User: Which surface does this nanobody cover on its target, a transposase IS200-like domain-containing protein from the Patescibacteria group?

Target: MSIRTVNFVPNEFYHIYNRGNNKNLIFHDNSDYHRLLKLLYTANSMKNLVIRDFSKTIYQLERGERLVSIGAYCFMPNHFHLLLTPTKNGNITKFMHKLCTSYSMYYNNKYMRTGKLFEDKFKSEHADSDRYLKYLFSYIHLNPLKIIDKDWKNKNIKKLGVDFLSNYKFSSYIDYLGKDRDDKIILNRVDFPNYFPTEHSFKTEIIDWLQPA

Starting nanobody: QVQLVESGGGLVQAGGSLRLSCAASRYLFNTLAMAWFRRAPGKEREFVAAIIRDVDTAYYADSVKGRFTISRDHAKNTVSLQMNSLRPEDTAVYYCAIGLANFGITGSEEYNYWGQGTRVTVSA

Predicted starting complex, target first:
């Protein structure tokens, strides 16, 4: 059961995330990651869409009005992060309910399990300044480095970090690098401040984070 | 409960090759990574290589990158380490490990199950 003390207001920005119960993995193969990725698109609709085929053509599906705008995302083996702004009051909560319910149904059916996959209450933080919002873009896109080394910030991992992040398909990092992939349609970048107007500016920001202080 | 059994260790001359294998007695659903660590005489256990289950991505310590290759056979629930261009400093007991839903795959404290080890000796 979730009790919300934060109102999600249009034109405000929120870091949203959820985690598997008991910190358990929520992804066990590439297909699991790809399912949640496609659900970012299909759950982001005011309509209750019935989806029978999650192929690459899913992005041709007409959604009508969206619930949220997505600025960044990162899927970690046992949790995921989103940077969102709602189109209306209450739409972040509605989007998260649709997303997590749909993925949980897929997961439970595939792995022949019952019960809750995710913790009851997703977490949220209001990005209430330009400095904090810009930081969250970096935080979300750098998060996969924790898979390799929890202490990566204290080490010089520039080359390894760039290589790993550039090949990590389950974050929006590669969309900000300008890679032309079908999944880029998930993002609604125009609805977020343009902190990274060029691929170069984004790379520079990330490289600065990967260098020792 | 799962048991890990390493095999393939032995004596080899510098420049030679060995292939280590590790069999797990059963598959654990929440496995994040399967890895190899090693301990040289008088030294602490160090990370060698890991394969991240969900994306089949391999990661290597700098000292072995380009010379060692980690791989797995999902159907047989095994992980292997192909060691080429072996050097005397590769001499160690090699341990197979399985990590559940913990991050930091290079940290030995993040691994839940360990084998007993197989000895590799590389002569000059």
């Amino acid at each position: 059961m979730s009790i919300r003390t934060v109102n999600f207001v249009p034109n405000e920005f929120y870091h949203i995330y959820n985690r598997g119960n008991n910190k358990n993995l929520i992804f066990h193969d590439n297909s699991d990651y790809h399912r949640l990725l496609k659900l970012l698109y299909t759950a982001n609709s005011m309509k209750n869409l019935v989806i029978r085929d999650f192929s690459k053509t899913i992005y041709q599906l007409e959604r009508g009005e969206r619930l949220v705008s997505i600025g960044a995302y990162c899927f970690m083996p046992n949790h995921f992060h989103l940077l969102l702004t709602p189109t209306k009051n209450g739409n972040i909560t509605k989007f998260m309910h649709k997303l997590c319910t749909s993925y949980s149904m897929y997961y439970n059916n595939k792995y022949m399990r019952t019960g809750k996959l995710f913790e009851d209450k997703f977490k949220s933080e209001h990005a209430d300044s330009d400095r904090y919002l810009k930081y969250l873009f970096s935080y979300i896109h750098l998060n996969p480095l924790k898979i390799i080394d929890k202490d990566w910030k204290n080490k010089n991992i520039k080359k390894l970090g760039v290589d790993f992040l550039s090949n990590y398909k389950f974050s929006s990092y590669i969309d900000y690098l300008g890679k032309d992939r079908d999944d880029k349609i998930i993002l609604n970048r125009v609805d977020f401040p343009n902190y990274f107007p060029t691929e170069h500016s984004f790379k520079t920001e990330i490289i600065d984070w990967l260098q020792p202080a | 409960q799962v048991q890990l059994v390493e095999s393939g260790g032995g004596l080899v001359q510098a420049g030679g090759s060995l292939r280590l294998s590790c069999a797990a007695s059963r598959y654990l659903f929440n496995t994040l990574a399967m890895a190899w660590f090693r301990r040289a005489p008088g030294k602490e256990r160090e990370f060698v290589a890991a394969i991240i289950r969900d994306v089949d991505t391999a990661y290597y310590a700098d000292s072995v990158k380009g010379r060692f290759t980690i791989s797995r056979d999902h159907a047989k629930n095994t992980v292997s380490l192909q060691m080429n261009s072996l050097r005397p400093e590769d001499t160690a007991v090699y341990y197979c490990a399985i990590g559940l839903a913990n991050f930091g795959i290079t940290g030995s404290e993040e691994y839940n199950y360990w084998g007993q080890g197989t000895r590799v000796t590389v002569s000059a």

Reply: It covers loops and helices around target His28, Pro77 and the stretch from Lys146 to Lys150, using its binding loops CDR1, CDR2 and CDR3. Numbering is sequential along each chain. All structures and outcomes here are computed predictions, not measurements, so real binding may differ.

User: Each trial is compared with the baseline, the best design so far. What does swapping binder isoleucine 105 to threonine do?

Reply: The modelled interface deteriorates. In CDR3, Ile105 forms backbone hydrogen bonds with target Ile147 and Ile148 and rests against the latter. Smaller, polar threonine may suit that greasy spot less, but the variant cannot be placed reliably.

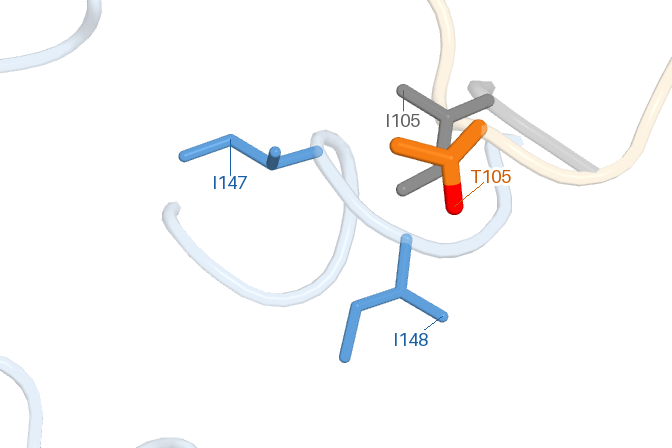
Isoleucine 105 (gray) to threonine (orange), overlaid on the earlier pose beside target Ile147 and Ile148 (blue). Only one of the repeated predictions is pictured each time, with dashes for its possible hydrogen bonds; the discussion ignores those that don't recur across predictions.

User: And glycine 104 to glutamine?

Reply: The predicted effect is strongly negative. The Gly104 backbone hydrogen-bonds to those of target Lys146 and Ile147. Such a close approach probably leaves little room for a side chain, though the variant's pose is uncertain.

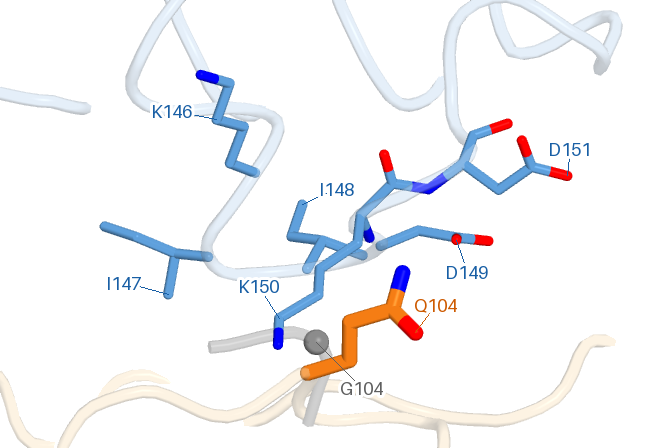
Glycine 104 to glutamine, overlaid on the earlier pose beside target Lys146 through Asp151.

User: What about glycine 107 to serine?

Reply: The modelled interface improves, and this becomes the baseline. Neither residue at this CDR3 position steadily touches the target. Binder Phe103 gains contact with target Ile147 and loses target Asn78, which does not clearly explain the benefit.

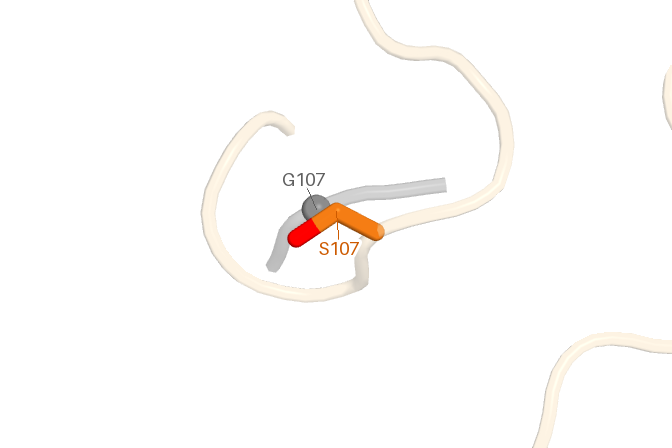
Glycine 107 to serine, with no target residue close enough to draw.

User: In CDR2, how does arginine 53 to lysine fare?

Reply: It is predicted to be tolerated, without displacing the baseline. Arginine lies against target His28, whereas lysine keeps the charge but only grazes it. Binder Asn30 also loses its contacts with target Asn24, at no evident cost.

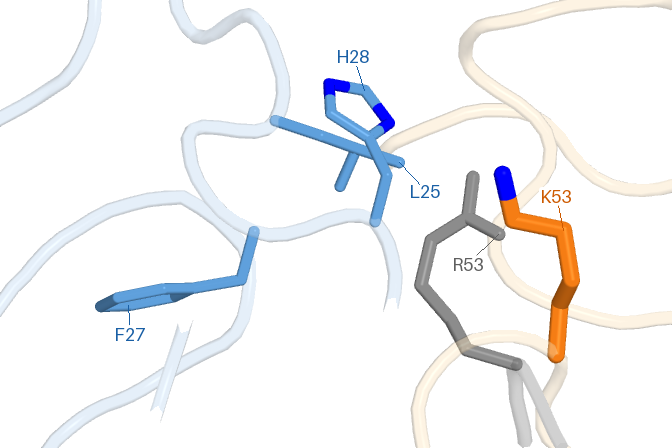
Arginine 53 to lysine, near target Leu25, Phe27 and His28.

User: Next door, aspartate 54 to glycine?

Reply: The predicted effect is strongly positive, giving a new baseline. In the previous one, aspartate only brushes target Asn30, while glycine hydrogen-bonds to it through the backbone. Removing the side chain may let CDR2 settle closer. Binder Arg53 gains a hydrogen bond to the target His28 backbone, and binder Val55 and Tyr59 reach target Tyr168 and Phe164 respectively. Meanwhile, the binder's own Asn30 lets go of target Asn24 and Leu25.

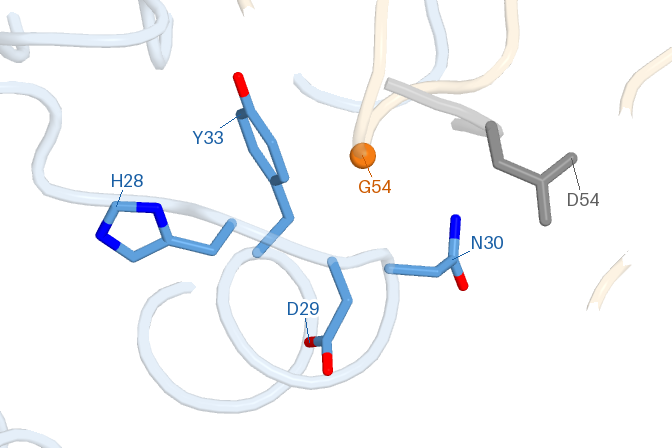
Aspartate 54 to glycine, with the old binder overlaid on the new pose near target His28, Asn30 and Tyr33.

User: In CDR1, what happens with phenylalanine 29 to methionine?

Reply: The modelled interface deteriorates sharply. Methionine keeps the backbone hydrogen bond to target His28 and the contact with target Tyr111, but no longer packs against His28. A flat ring may fit there better than a flexible chain.

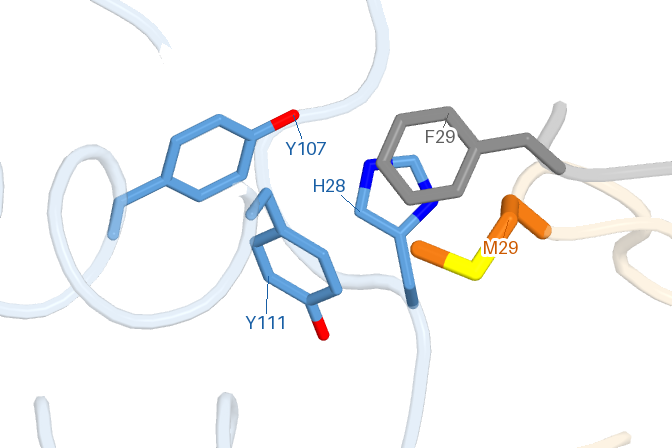
Phenylalanine 29 to methionine, among target His28, Tyr107 and Tyr111.

User: And phenylalanine 29 to histidine?

Reply: The predicted effect is neutral, so phenylalanine stays. Histidine packs against both target His28 and Tyr111 and adds a hydrogen bond to His28, although binder Arg53 loses its packing there. This supports a preference for a ring.

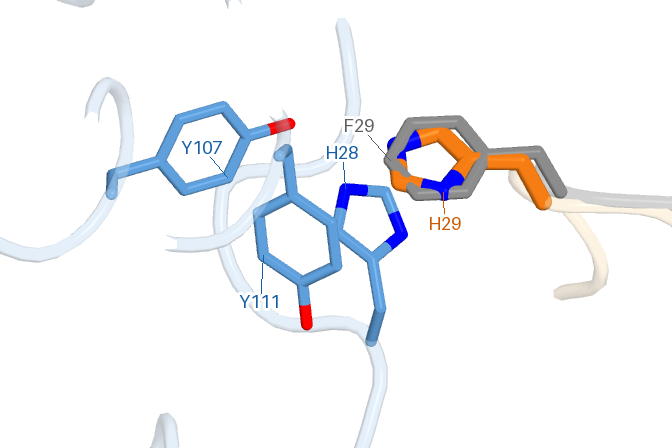
Phenylalanine 29 to histidine, among target His28, Tyr107 and Tyr111.

User: What does valine 55 to proline do?

Reply: The modelled interface is essentially unchanged, and valine remains. Both sit against target Tyr33, Tyr168 and Phe170, suggesting that either compact, nonpolar residue suits this aromatic patch opposite CDR2.

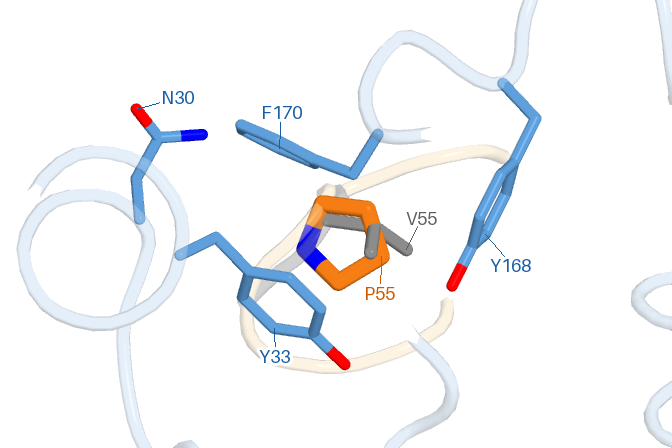
Valine 55 to proline, beside target Tyr33, Tyr168 and Phe170.

User: How about asparagine 112 to aspartate?

Reply: This swap is predicted to be tolerated, but is not kept. Neither residue has a lasting target contact from this part of CDR3, so the added charge probably matters little.

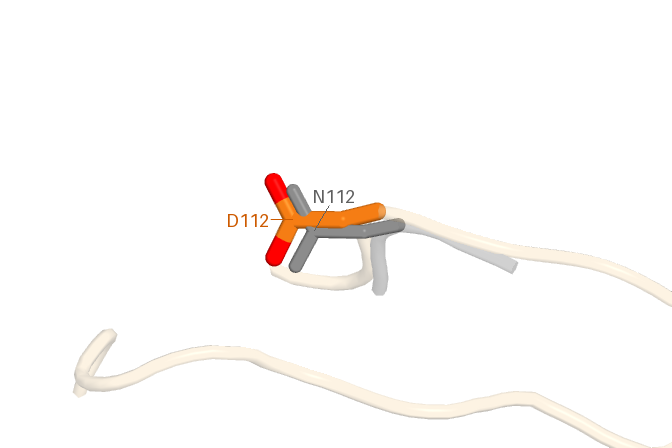
Asparagine 112 to aspartate, with no target residue close enough to draw.

User: And glycine 54 to histidine?

Reply: It is predicted to be severely damaging. Histidine touches target Phe27, His28, Tyr33 and Pro77 and hydrogen-bonds to Tyr33. It keeps the backbone-to-backbone bond with target Asn30 but loses glycine's other bond to that residue. The added contacts may reflect crowding rather than a good fit.

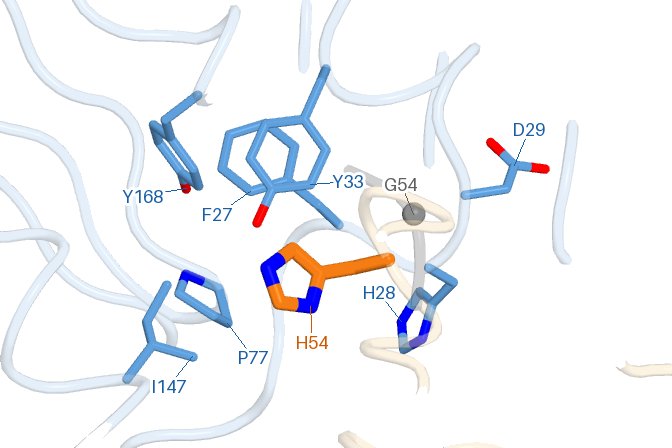
Glycine 54 to histidine, near target Phe27, His28, Tyr33 and Pro77.

User: In CDR3, what about phenylalanine 103 to tryptophan?

Reply: The modelled interface holds about level, and the baseline stands. Both rings contact target Met76, Pro77, Lys146, Ile147 and Lys150, with tryptophan trading His79 for Asn78. Binder Arg53 also stops packing against target His28. The site seems to have room for a larger ring without rewarding it.

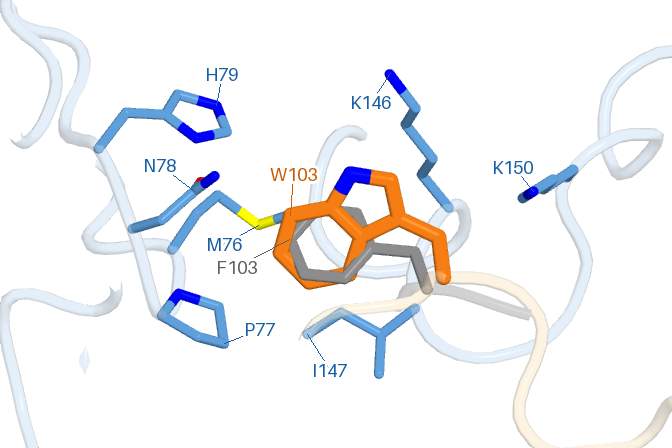
Phenylalanine 103 to tryptophan, near target Met76 through His79, Lys146, Ile147 and Lys150.

User: What if isoleucine 52 to tyrosine comes together with arginine 53 to lysine?

Reply: Together, their predicted effect is strongly negative. Tyrosine retains the contacts with target Ile147 and Phe164. Lysine still touches and hydrogen-bonds to target His28, though no longer to its backbone. Binder Gly54, Val55 and Thr57 lose contacts with target Asn30, Tyr168 and Phe164 respectively, while CDR3 gains some with target Asn78 and Lys150. Lysine was tolerated on an earlier baseline, so tyrosine's bulk may be shifting CDR2, but this trial cannot separate them.

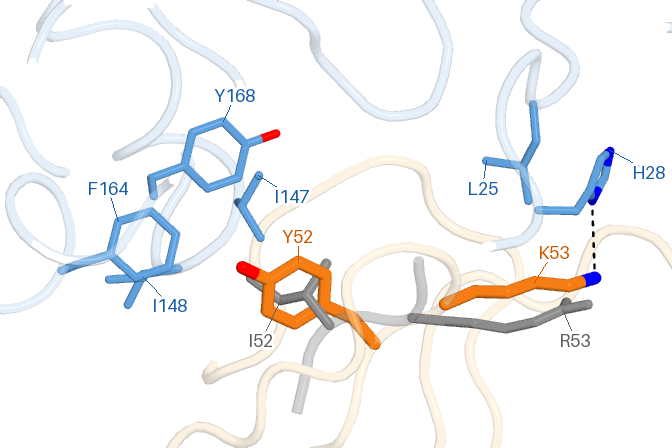
Isoleucine 52 to tyrosine and arginine 53 to lysine, near target His28, Ile147, Phe164 and Tyr168.

User: How does phenylalanine 103 to leucine fare?

Reply: Leucine is predicted to be tolerated, though it is not adopted. It keeps target Pro77, Lys146, Ile147 and Lys150 but gives up Met76 and His79. Binder Leu32 and Thr106 gain packing against target Leu25 and Ile148 respectively. Hydrophobic bulk appears sufficient here, even without a ring.

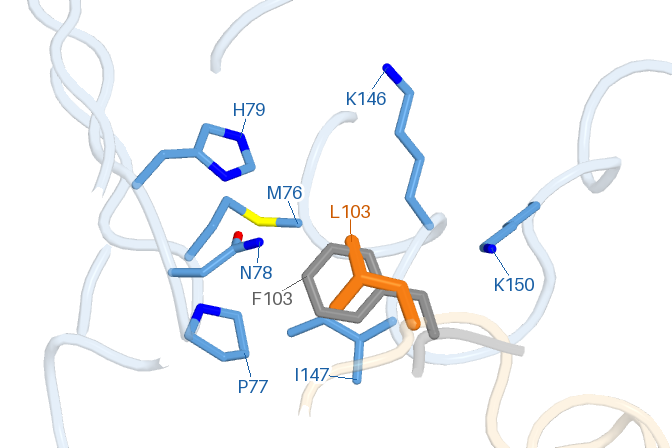
Phenylalanine 103 to leucine, near target Met76 through His79, Lys146, Ile147 and Lys150.

User: And leucine 32 to tryptophan with glycine 54 to arginine?

Reply: The modelled interface deteriorates greatly. In the baseline, Leu32 of CDR1 touches target Pro77, and binder Gly54 bonds to target Asn30. The variant has no dependable pose. Both swaps add bulk, and either could obstruct the fit.

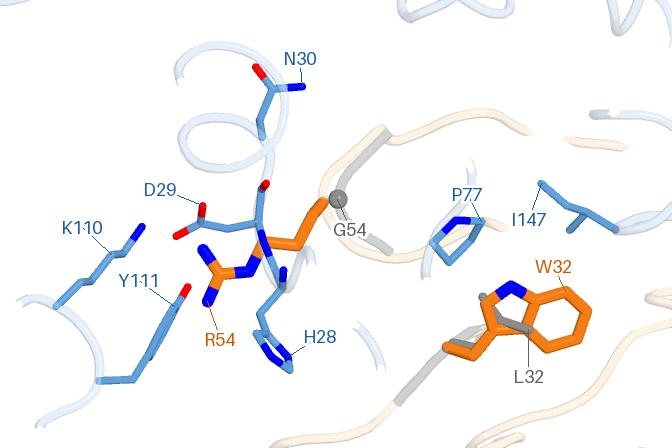
Leucine 32 to tryptophan and glycine 54 to arginine, overlaid on the earlier pose near target His28, Asn30 and Pro77.

User: What about threonine 57 to valine with glycine 99 to asparagine?

Reply: The pair is predicted to be advantageous and joins the baseline. In CDR2, valine keeps threonine's packing against target Phe164 and Asn167 but loses its hydrogen bond to the Asn167 backbone. Binder Arg53 also loses its bond to the target His28 backbone. Position 99, in CDR3, has no consistent target contact either way. Valine may suit the nonpolar ring, or asparagine may steady its loop, but neither can be credited alone.

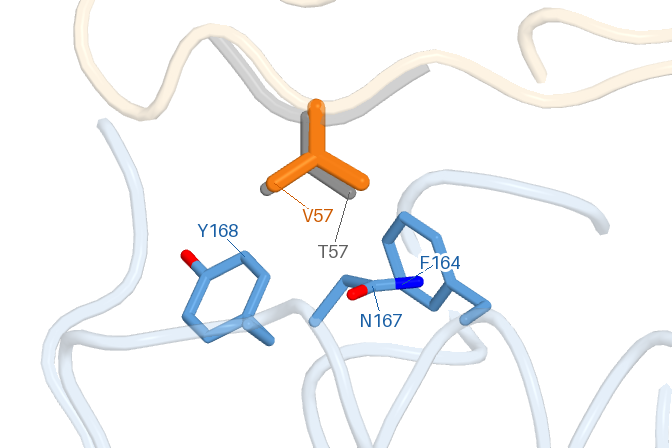
Threonine 57 to valine, beside target Phe164, Asn167 and Tyr168.

User: And tyrosine 59 to valine?

Reply: The predicted effect is negligible, so tyrosine stays in CDR2. Valine still touches target Ile148 and Phe164 but not Leu160, suggesting that the extra reach is dispensable. At target Ile148, binder Thr106 gains packing while binder Ile105 loses a backbone hydrogen bond.

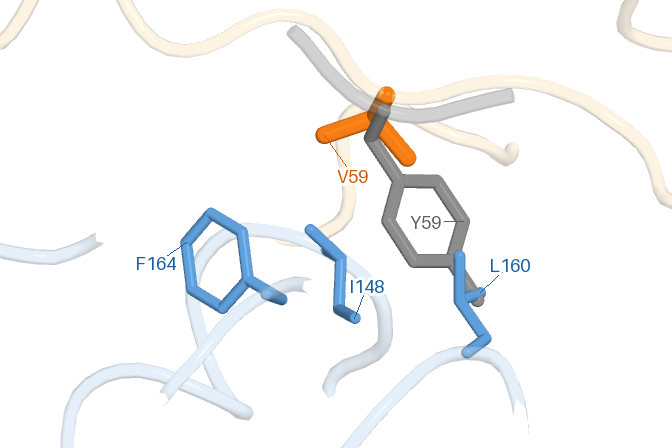
Tyrosine 59 to valine, beside target Ile148, Leu160 and Phe164.

User: Which design ranks highest overall?

Reply: The one combining glycine 107 to serine, aspartate 54 to glycine, threonine 57 to valine and glycine 99 to asparagine. Its modelled interface improves greatly on the start and is predicted with confidence.

Final nanobody: QVQLVESGGGLVQAGGSLRLSCAASRYLFNTLAMAWFRRAPGKEREFVAAIIRGVDVAYYADSVKGRFTISRDHAKNTVSLQMNSLRPEDTAVYYCAINLANFGITSSEEYNYWGQGTRVTVSA

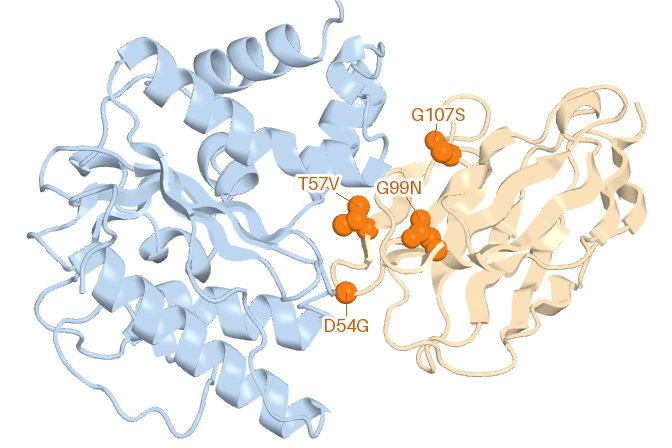
The final complex, with the target pale blue, the binder pale orange and side chains that differ from the start as orange spheres.

User: So what does this target want from a binder?

Reply: The predictions favor close backbone contact in two places. Binder residues 104 to 106 hydrogen-bond along target Lys146 to Ile148, with glycine preferred at 104 and hydrophobic isoleucine at 105. Binder position 54 meets target Asn30 and does best as glycine.

Around these, they favor a ring at binder position 29 against target His28 and Tyr111, a compact nonpolar residue at 55, and hydrophobic side chains of varying size at 59 and 103. Serine is favored at 107, as are Val57 and Asn99 as a pair.

They argue against aspartate or histidine at binder position 54, glutamine at 104, threonine at 105 and methionine at 29, and against pairing Tyr52 with Lys53 or Trp32 with Arg54. Where the backbones meet, leaving room appears to matter more than adding contacts.